# Editing a nanobody against a Eubacteriales nucleoside-triphosphatase

The starting design is a 115-residue nanobody that sits against a helical face of its target, a nucleoside-triphosphatase from Eubacteriales.

Target sequence: MKNKIFITAKPGSGKTTAIKEIVSQIGIEKCKGFYTEEIRKNQKRAGFKIKTLDGREGILASTDSKSGLRHGKYGLDIETFEELCLSSIESGIDDDKVIVIDEVGPMEMHSEKFKTLLKIIIKRPSIVIGSICYRNFPWIDEFKRSKEIEVIELNLENRNDIPSIVLTKLGIK

Starting nanobody: QVQLQESGGGLVQPGGSLRLSCAASGSVTSNHTFGWYRQPPGKQREWVATISSRGFALYADSVKGRFAISRDNAKNTVYLQMNDLKPEDTAVYYCNASRNGRRSWGQGTQVTVSS

Co-folded model of the target and the binder:
């Protein structure tokens, strides 16, 4: 039985919504980790922020950023991402908590530290749930093939069933 | 406010070893995350290693297997043991401490690997 489960889906299909539903059914107090959420200005996407399950947040990416490190139109604050990610995950790993990682995606791949952390946590006993980008990205594609990991595709036909499927596979329901 | 002071740098031949120390003072606690970064000549500063508040160690691929980070919370000191040193390890090495979005940096210590 694999206990590292990642949801993949085309953009806008509800990956984060499904993860939040799973966390709600487990109980947020039993989970550690983070979500990535859009920042919108005038109904247009202007960036992304990290929100940890313990209530901290910070900017990952912003169109307003003057940072020299870029991903498309967004300036990245990889150091803030790394701090929030590491501190939120370590607070729960090996502590009988479910680790939430939303998202393993192209922006996060600018962080060698995050890639290193991922390789470590999938070898630890803790349950991991998260999301992982749909499109091909070499490092992420290799990560998806790790023997410790199960990747489940969410689509319009199954999105309402995904939380139950994941909880059943984890032995929680 | 956290103050950091690195020491232990120097000149060493390829294949040699050095141990860097980073003494932390001020408002440092066991909840701080510490890291080592380096700036090679003419290049941008790059990440080397991190040790979390719980003692999880992370390493850049370029140093994995050769370097070891550790911490002694009783002494508020972080170490970087560097083995099998190569010319490309030549850099100014900086210690970093972070907690709750606040980051402090040391002044740096020079490591030169040359035959």
């Amino acid at each position: 039985m694999k206990n590292k489960i990642f949801i993949t889906a085309k953009p806008g299909s509800g990956k984060t919504t499904a993860i939040k539903e799973i966390v709600s059914q487990i109980g947020i107090e039993k989970c550690k980790g983070f979500y990535t959420e859009e920042i919108r200005k005038n109904q247009k996407r202007a960036g992304f922020k990290i929100k940890t399950l313990d209530g901290r947040e910070g900017i990952l990416a912003s169109t307003d950023s003057k940072s020299g490190l870029r991903h498309g139109k967004y300036g990245l604050d990889i150091e803030t991402f790394e701090e929030l990610c590491l501190s939120s995950i370590e607070s729960g790993i090996d502590d009988d908590k479910v680790i939430v990682i939303d998202e393993v995606g192209p922006m996060e791949m600018h962080s060698e530290k995050f890639k290193t952390l991922l390789k470590i946590i999938i070898k630890r006993p803790s349950i991991v749930i998260g999301s992982i980008c749909y499109r091909n990205f070499p490092w992420i594609d290799e990560f998806k093939r790790s023997k410790e990991i199960e990747v489940i595709e969410l689509n319009l036909e199954n999105r309402n069933d995904i939380p139950s499927i994941v909880l059943t596979k984890l032995g929680i329901k | 406010q956290v103050q950091l002071q690195e020491s232990g740098g120097g000149l060493v031949q390829p294949g040699g070893s050095l141990r860097l120390s980073c003494a932390a003072s001020g408002s440092v606690t066991s909840n701080h995350t510490f890291g080592w970064y380096r700036q090679p000549p003419g290049k941008q500063r790059e990440w080397v290693a991190t040790i979390s508040s719980r003692g999880f160690a992370l390493y850049a691929d370029s140093v994995k297997g050769r370097f070891a980070i550790s911490r002694d919370n009783a002494k508020n000191t972080v170490y970087l043991q560097m083995n099998d040193l190569k010319p490309e390890d030549t850099a100014v090495y900086y210690c970093n401490a972070s907690r709750n979005g606040r980051r402090s940096w040391g002044q740096g210590t020079q490591v030169t690997v040359s035959s």

All structures and binding effects here are computed, not measured. Numbering is sequential along each chain and follows no antibody scheme.

In the binder's CDR2, Ser52, Ser53 and Arg54 hydrogen-bond to target Glu90, Phe56 rests on target Ile93, and Leu58 lies against target Leu86, Thr116 and Leu117. CDR3 meets target Glu79 and Glu83. Framework residues Tyr37, Trp47 and Asp61 reach the target's Glu112, Lys113, Thr116 and Lys119.

Each trial edits the incumbent, the best design so far, and edits carry forward only if the variant outranks it.

## Trial 1: Y59I

Problem: If the binder carried Y59I, would its binding get stronger?

Solution: Yes, it is predicted to strengthen, and Y59I joins the incumbent. Tyr59 in CDR2 makes a backbone hydrogen bond to target Thr116, whereas isoleucine only grazes that residue. The contacts do not explain the gain.

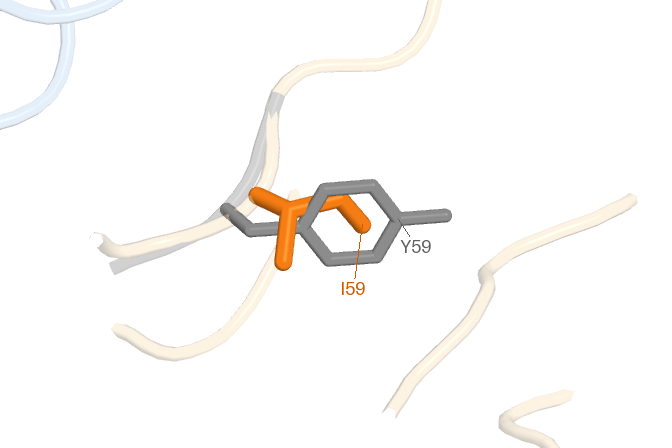
Y59I is shown with the old side chain gray and the new one orange; target residues, otherwise blue, are too distant to draw. Here and below, any dashes link polar atoms that lie close in one sampled model; the text follows the consensus of the predictions, so the two can differ.

## Trial 2: S53T

Problem: Does S53T improve, impair or maintain binding?

Solution: It maintains predicted binding, so Ser53 stays. Serine and threonine both carry a hydroxyl and both hydrogen-bond to target Glu90. The extra methyl group seems to add nothing.

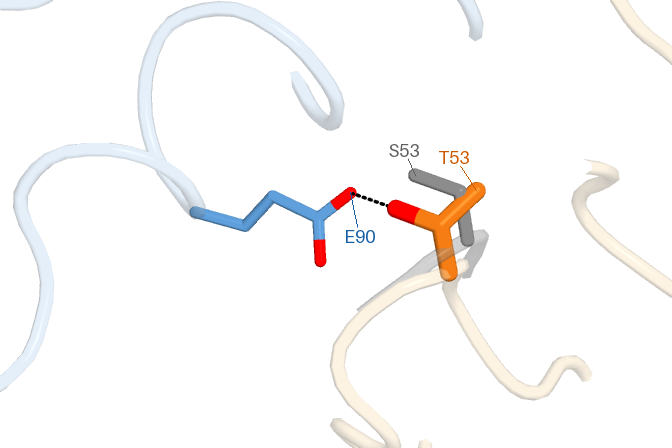
S53T is shown beside target Glu90.

## Trial 3: F56Y

Problem: What does F56Y do to affinity?

Solution: It lowers predicted affinity. The incumbent's Phe56 nestles among target Leu86, Ile93, Leu117 and Ile120. Tyrosine keeps only Ile93 and hydrogen-bonds to target Asp94, while binder Arg103 loses its packing against target Glu79. The new polar bond probably cannot repay the lost hydrophobic contact.

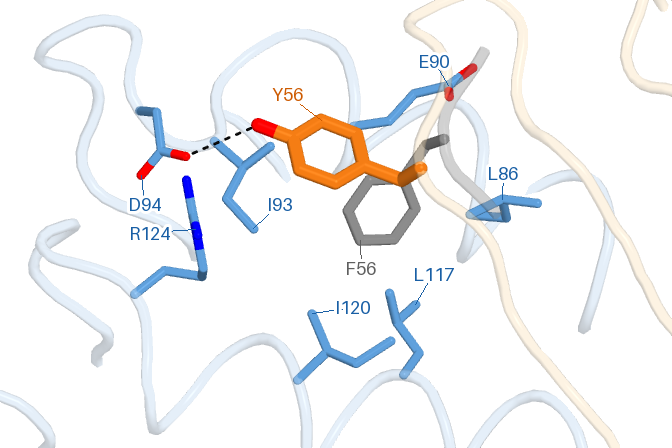
F56Y is shown with target Leu86, Ile93, Asp94, Leu117 and Ile120.

## Trial 4: L58G+R99N

Problem: Is L58G+R99N likely to hurt the interaction?

Solution: Yes, the predicted harm is large, and no reliable bound arrangement emerges. Glycine removes the side chain that lies on target Leu86, Thr116 and Leu117, whereas binder Arg99 only brushes target Glu83. Losing leucine is a plausible cause, but the edits are not tested separately.

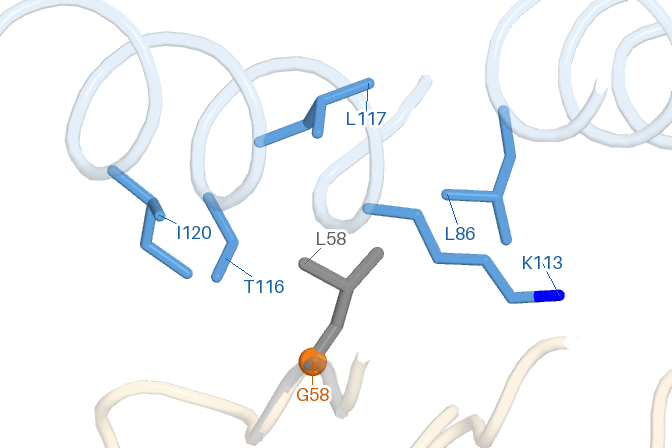
L58G is overlaid on the incumbent's pose near target Leu86, Thr116 and Leu117.

## Trial 5: L58V

Problem: Would the binder hold more tightly with L58V?

Solution: No, predicted binding weakens sharply instead. Valine keeps target Thr116 but loses Leu86 and Leu117, and binder Asp61 loses its backbone hydrogen bond to target Glu112. Valine is hydrophobic too, but shorter, so reach appears to matter here.

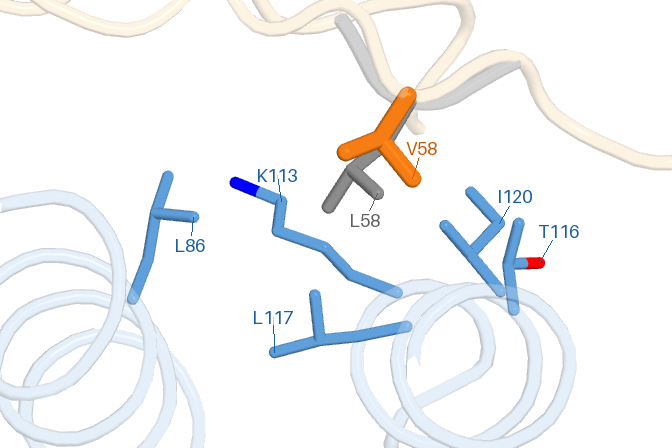
L58V is shown with target Leu86, Thr116 and Leu117.

## Trial 6: G101A

Problem: Should G101A improve, impair or maintain binding?

Solution: It is expected to maintain binding, and the incumbent stands. Both residues hydrogen-bond to target Glu83 through the CDR3 backbone, which apparently accommodates a small side chain without benefit.

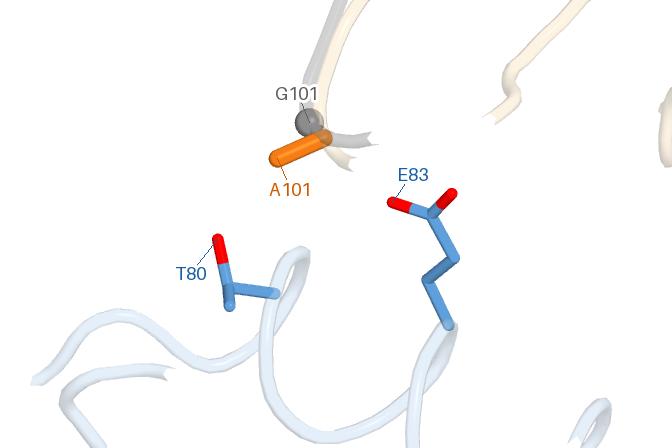
G101A is shown with target Thr80 and Glu83.

## Trial 7: I59T

Problem: What does I59T do to affinity?

Solution: Nothing meaningful; computed affinity holds steady. Like isoleucine, threonine scarcely meets target Thr116, which may be why its polarity matters little. Binder Ser53 loses its hydrogen bond to target Glu90 at no evident cost.

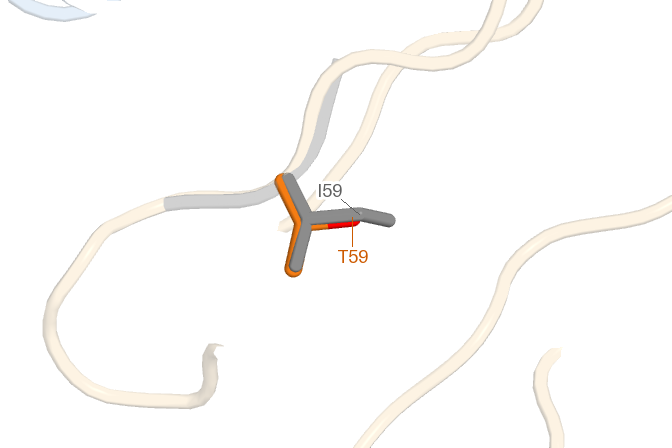
I59T is shown with no target residue near enough to draw.

## Trial 8: I59M

Problem: Is I59M likely to harm the interaction?

Solution: No, the modelled interaction stays about the same, and Ile59 remains. Methionine is longer and more flexible, yet it too only skims target Thr116, suggesting that this side chain is peripheral.

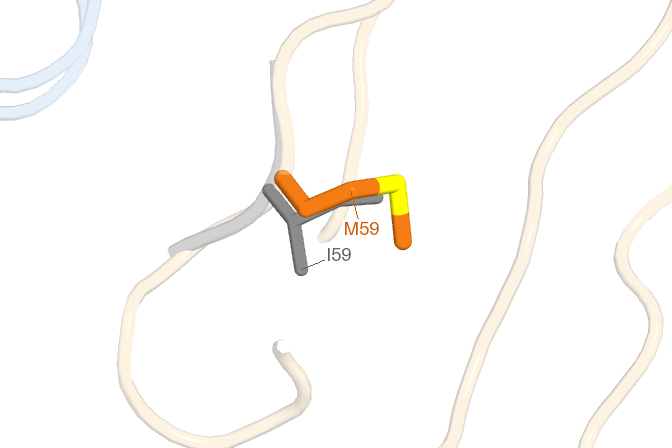
I59M is shown with no target residue in drawing range.

## Trial 9: I59Y+R103N

Problem: If the binder carried I59Y+R103N, would binding strengthen?

Solution: No, it is predicted to become much weaker. The restored Tyr59 hardly contacts target Thr116. In CDR3, Arg103 packs against target Glu79 and forms a salt bridge with it, and the short, neutral asparagine does neither. Binder Ser52, Arg54 and Phe56 also lose packing against target Leu86, Glu90 and Leu117, respectively. Losing the charge probably hurts, but an earlier gain is also undone, so R103N cannot take all the blame.

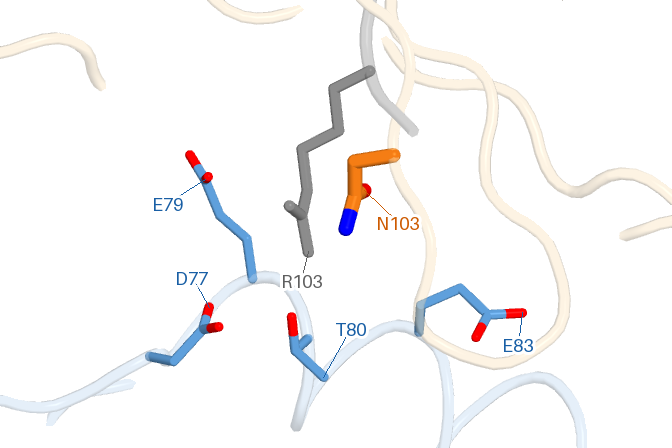
R103N is shown with target Asp77, Glu79, Thr80 and Glu83.

## Trial 10: R54E

Problem: Does R54E improve, impair or maintain binding?

Solution: It severely impairs predicted binding. Arg54 lies along target Glu90 and Ser91, whereas the glutamate variant cannot be placed with confidence. With target Glu90, Asp94 and Asp95 nearby, charge repulsion is the likely reason.

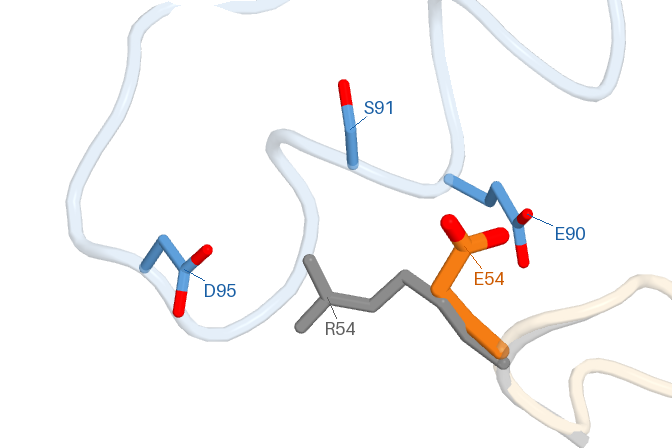
R54E is overlaid on the incumbent's pose near target Glu90, Ser91 and Asp95.

## Trial 11: S52G

Problem: What does S52G do to affinity?

Solution: It raises predicted affinity, so the incumbent becomes S52G+Y59I. Glycine gives up serine's packing against target Leu86 and its hydrogen bond to target Glu90. However, binder Ser53 now bonds to Glu90 through its backbone instead of its side chain, and binder Arg54 gains packing and a salt bridge with target Asp94. Glycine's small size and flexibility may let the loop settle more favorably.

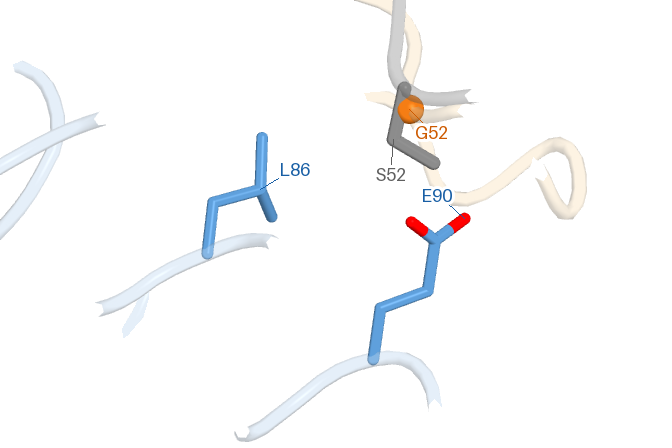
S52G is shown with target Leu86 and Glu90.

## Trial 12: S98T

Problem: Is S98T likely to hurt the interaction?

Solution: No, the interaction is expected to stay about the same, and Ser98 remains. In CDR3, threonine presses against target Glu83 where serine makes only glancing contact, but this seems too little to matter.

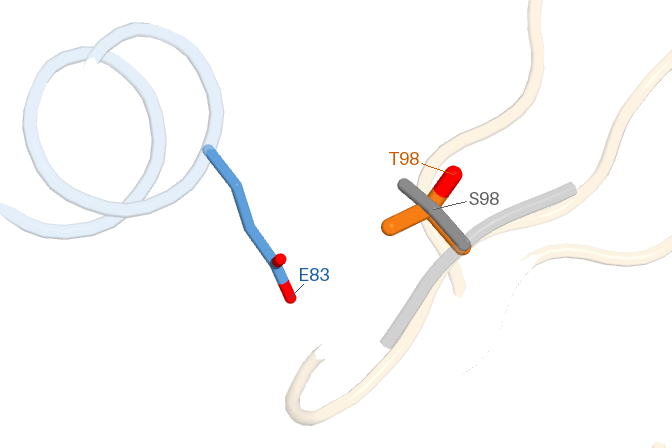
S98T is shown beside target Glu83.

## Trial 13: F56L+G101M

Problem: Would binding get stronger with F56L+G101M?

Solution: Yes, predicted binding strengthens, and both edits enter the incumbent. Leu56 keeps the backbone hydrogen bond and packing at target Glu90 but gives up target Ile93, Leu117 and Ile120. Met101 keeps the backbone bond to target Glu83 and adds packing across target Thr80, Glu83 and Leu84. That new surface may outweigh the loss, but neither edit is tested alone.

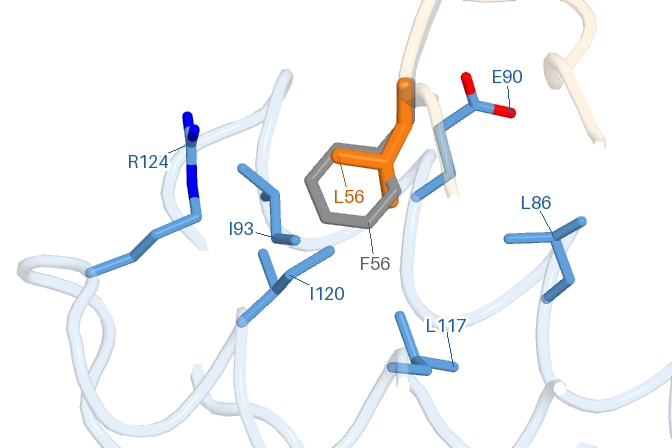
F56L is shown with target Glu90, Ile93, Leu117 and Ile120.

## Trial 14: G52F

Problem: Should G52F improve, impair or maintain binding?

Solution: It is expected to impair binding. Where glycine makes little contact, the ring covers target Leu86, Ser87 and Glu90. Binder Arg54 also gains a hydrogen bond to the backbone of target Ser91, and binder Leu58 reaches target Lys113. Yet binder Ser53, Gly55 and Leu56 all lose their backbone hydrogen bonds to Glu90. The bulk probably displaces bonds worth more than the added contacts.

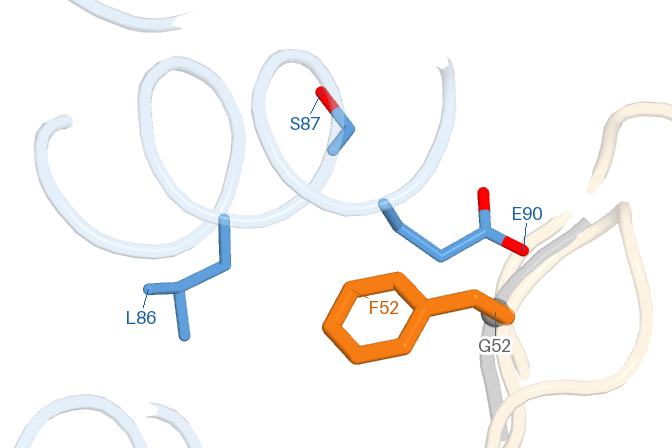
G52F is shown with target Leu86, Ser87 and Glu90.

## Trial 15: L58Q

Problem: What does L58Q do to affinity?

Solution: It greatly lowers predicted affinity, leaving no dependable model of the complex. Glutamine has the length that valine lacks, but its polar amide presumably suits leucine's place against target Leu86, Thr116 and Leu117 poorly.

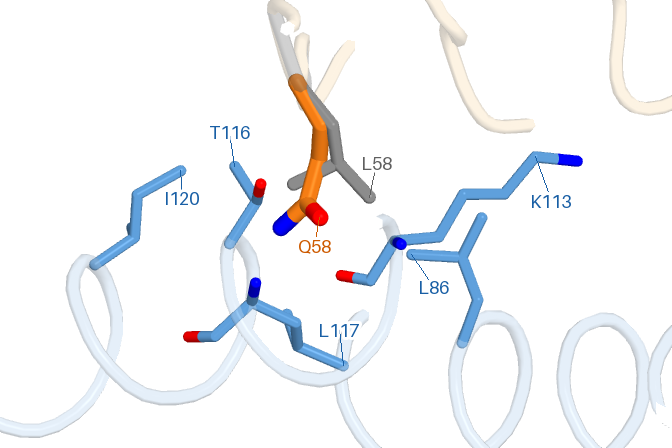
L58Q is overlaid on the incumbent's pose near target Leu86, Thr116 and Leu117.

## Trial 16: R54K

Problem: Is R54K likely to damage the interaction?

Solution: No, computed binding is about the same, and Arg54 stays. Lysine retains the backbone hydrogen bond and packing at target Glu90, while losing packing against target Ser91 and Asp94 and the salt bridges to Asp94 and Asp95. Taken with R54E, this suggests that compatible charge matters more than any particular bridge.

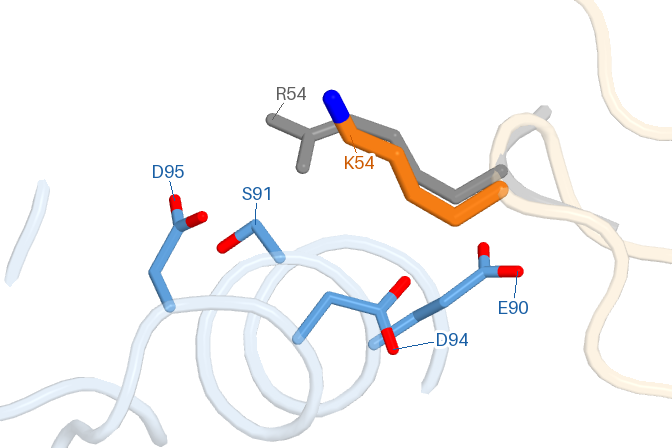
R54K is shown with target Glu90, Ser91, Asp94 and Asp95.

## Trial 17: S98V

Problem: If the binder carried S98V, would binding strengthen?

Solution: No, predicted binding falls steeply, and the binder's placement becomes uncertain. In this incumbent, Ser98 hydrogen-bonds to target Glu83, which valine's side chain cannot do. The similarly shaped threonine is tolerated in an earlier incumbent, so the missing hydroxyl is a likelier cause than bulk.

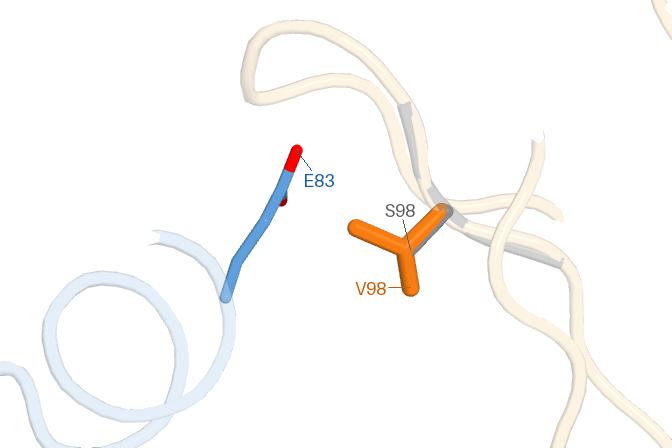
S98V is overlaid on the incumbent's pose beside target Glu83.

## S52G+F56L+Y59I+G101M

The best design carries these four edits. It ranks far above the start, and its interface is predicted with confidence.

Final nanobody: QVQLQESGGGLVQPGGSLRLSCAASGSVTSNHTFGWYRQPPGKQREWVATIGSRGLALIADSVKGRFAISRDNAKNTVYLQMNDLKPEDTAVYYCNASRNMRRSWGQGTQVTVSS

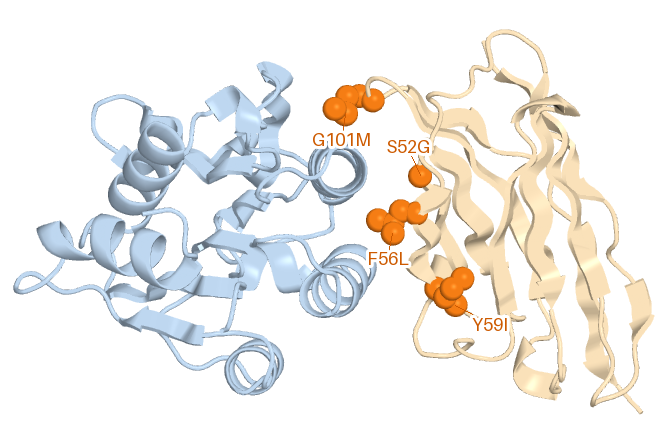
The final complex shows the target in pale blue, the binder in pale orange and the changed side chains as orange spheres.

## What this target wants

The predictions favor leucine at binder position 58, hydrophobic and long enough to reach target Leu86 and Leu117. They also favor a CDR2 backbone that hydrogen-bonds to target Glu90, with glycine at binder position 52 and arginine or lysine at 54. Binder position 56 accepts phenylalanine or, alongside Met101, leucine, while 59 accepts isoleucine, threonine or methionine.

In CDR3, the favored arrangement offers target Glu79 and Glu83 a hydroxyl at 98, backbone hydrogen bonds from 100 and 101, and arginine at 103, with Met101 adding packing. The binder's framework contacts from Tyr37, Trp47 and Asp61 persist, though no edit tests them.

The predictions argue against a binder with a bulky ring at 52, negative charge at 54, tyrosine at 56, a shorter or polar side chain at 58, or no hydroxyl at 98.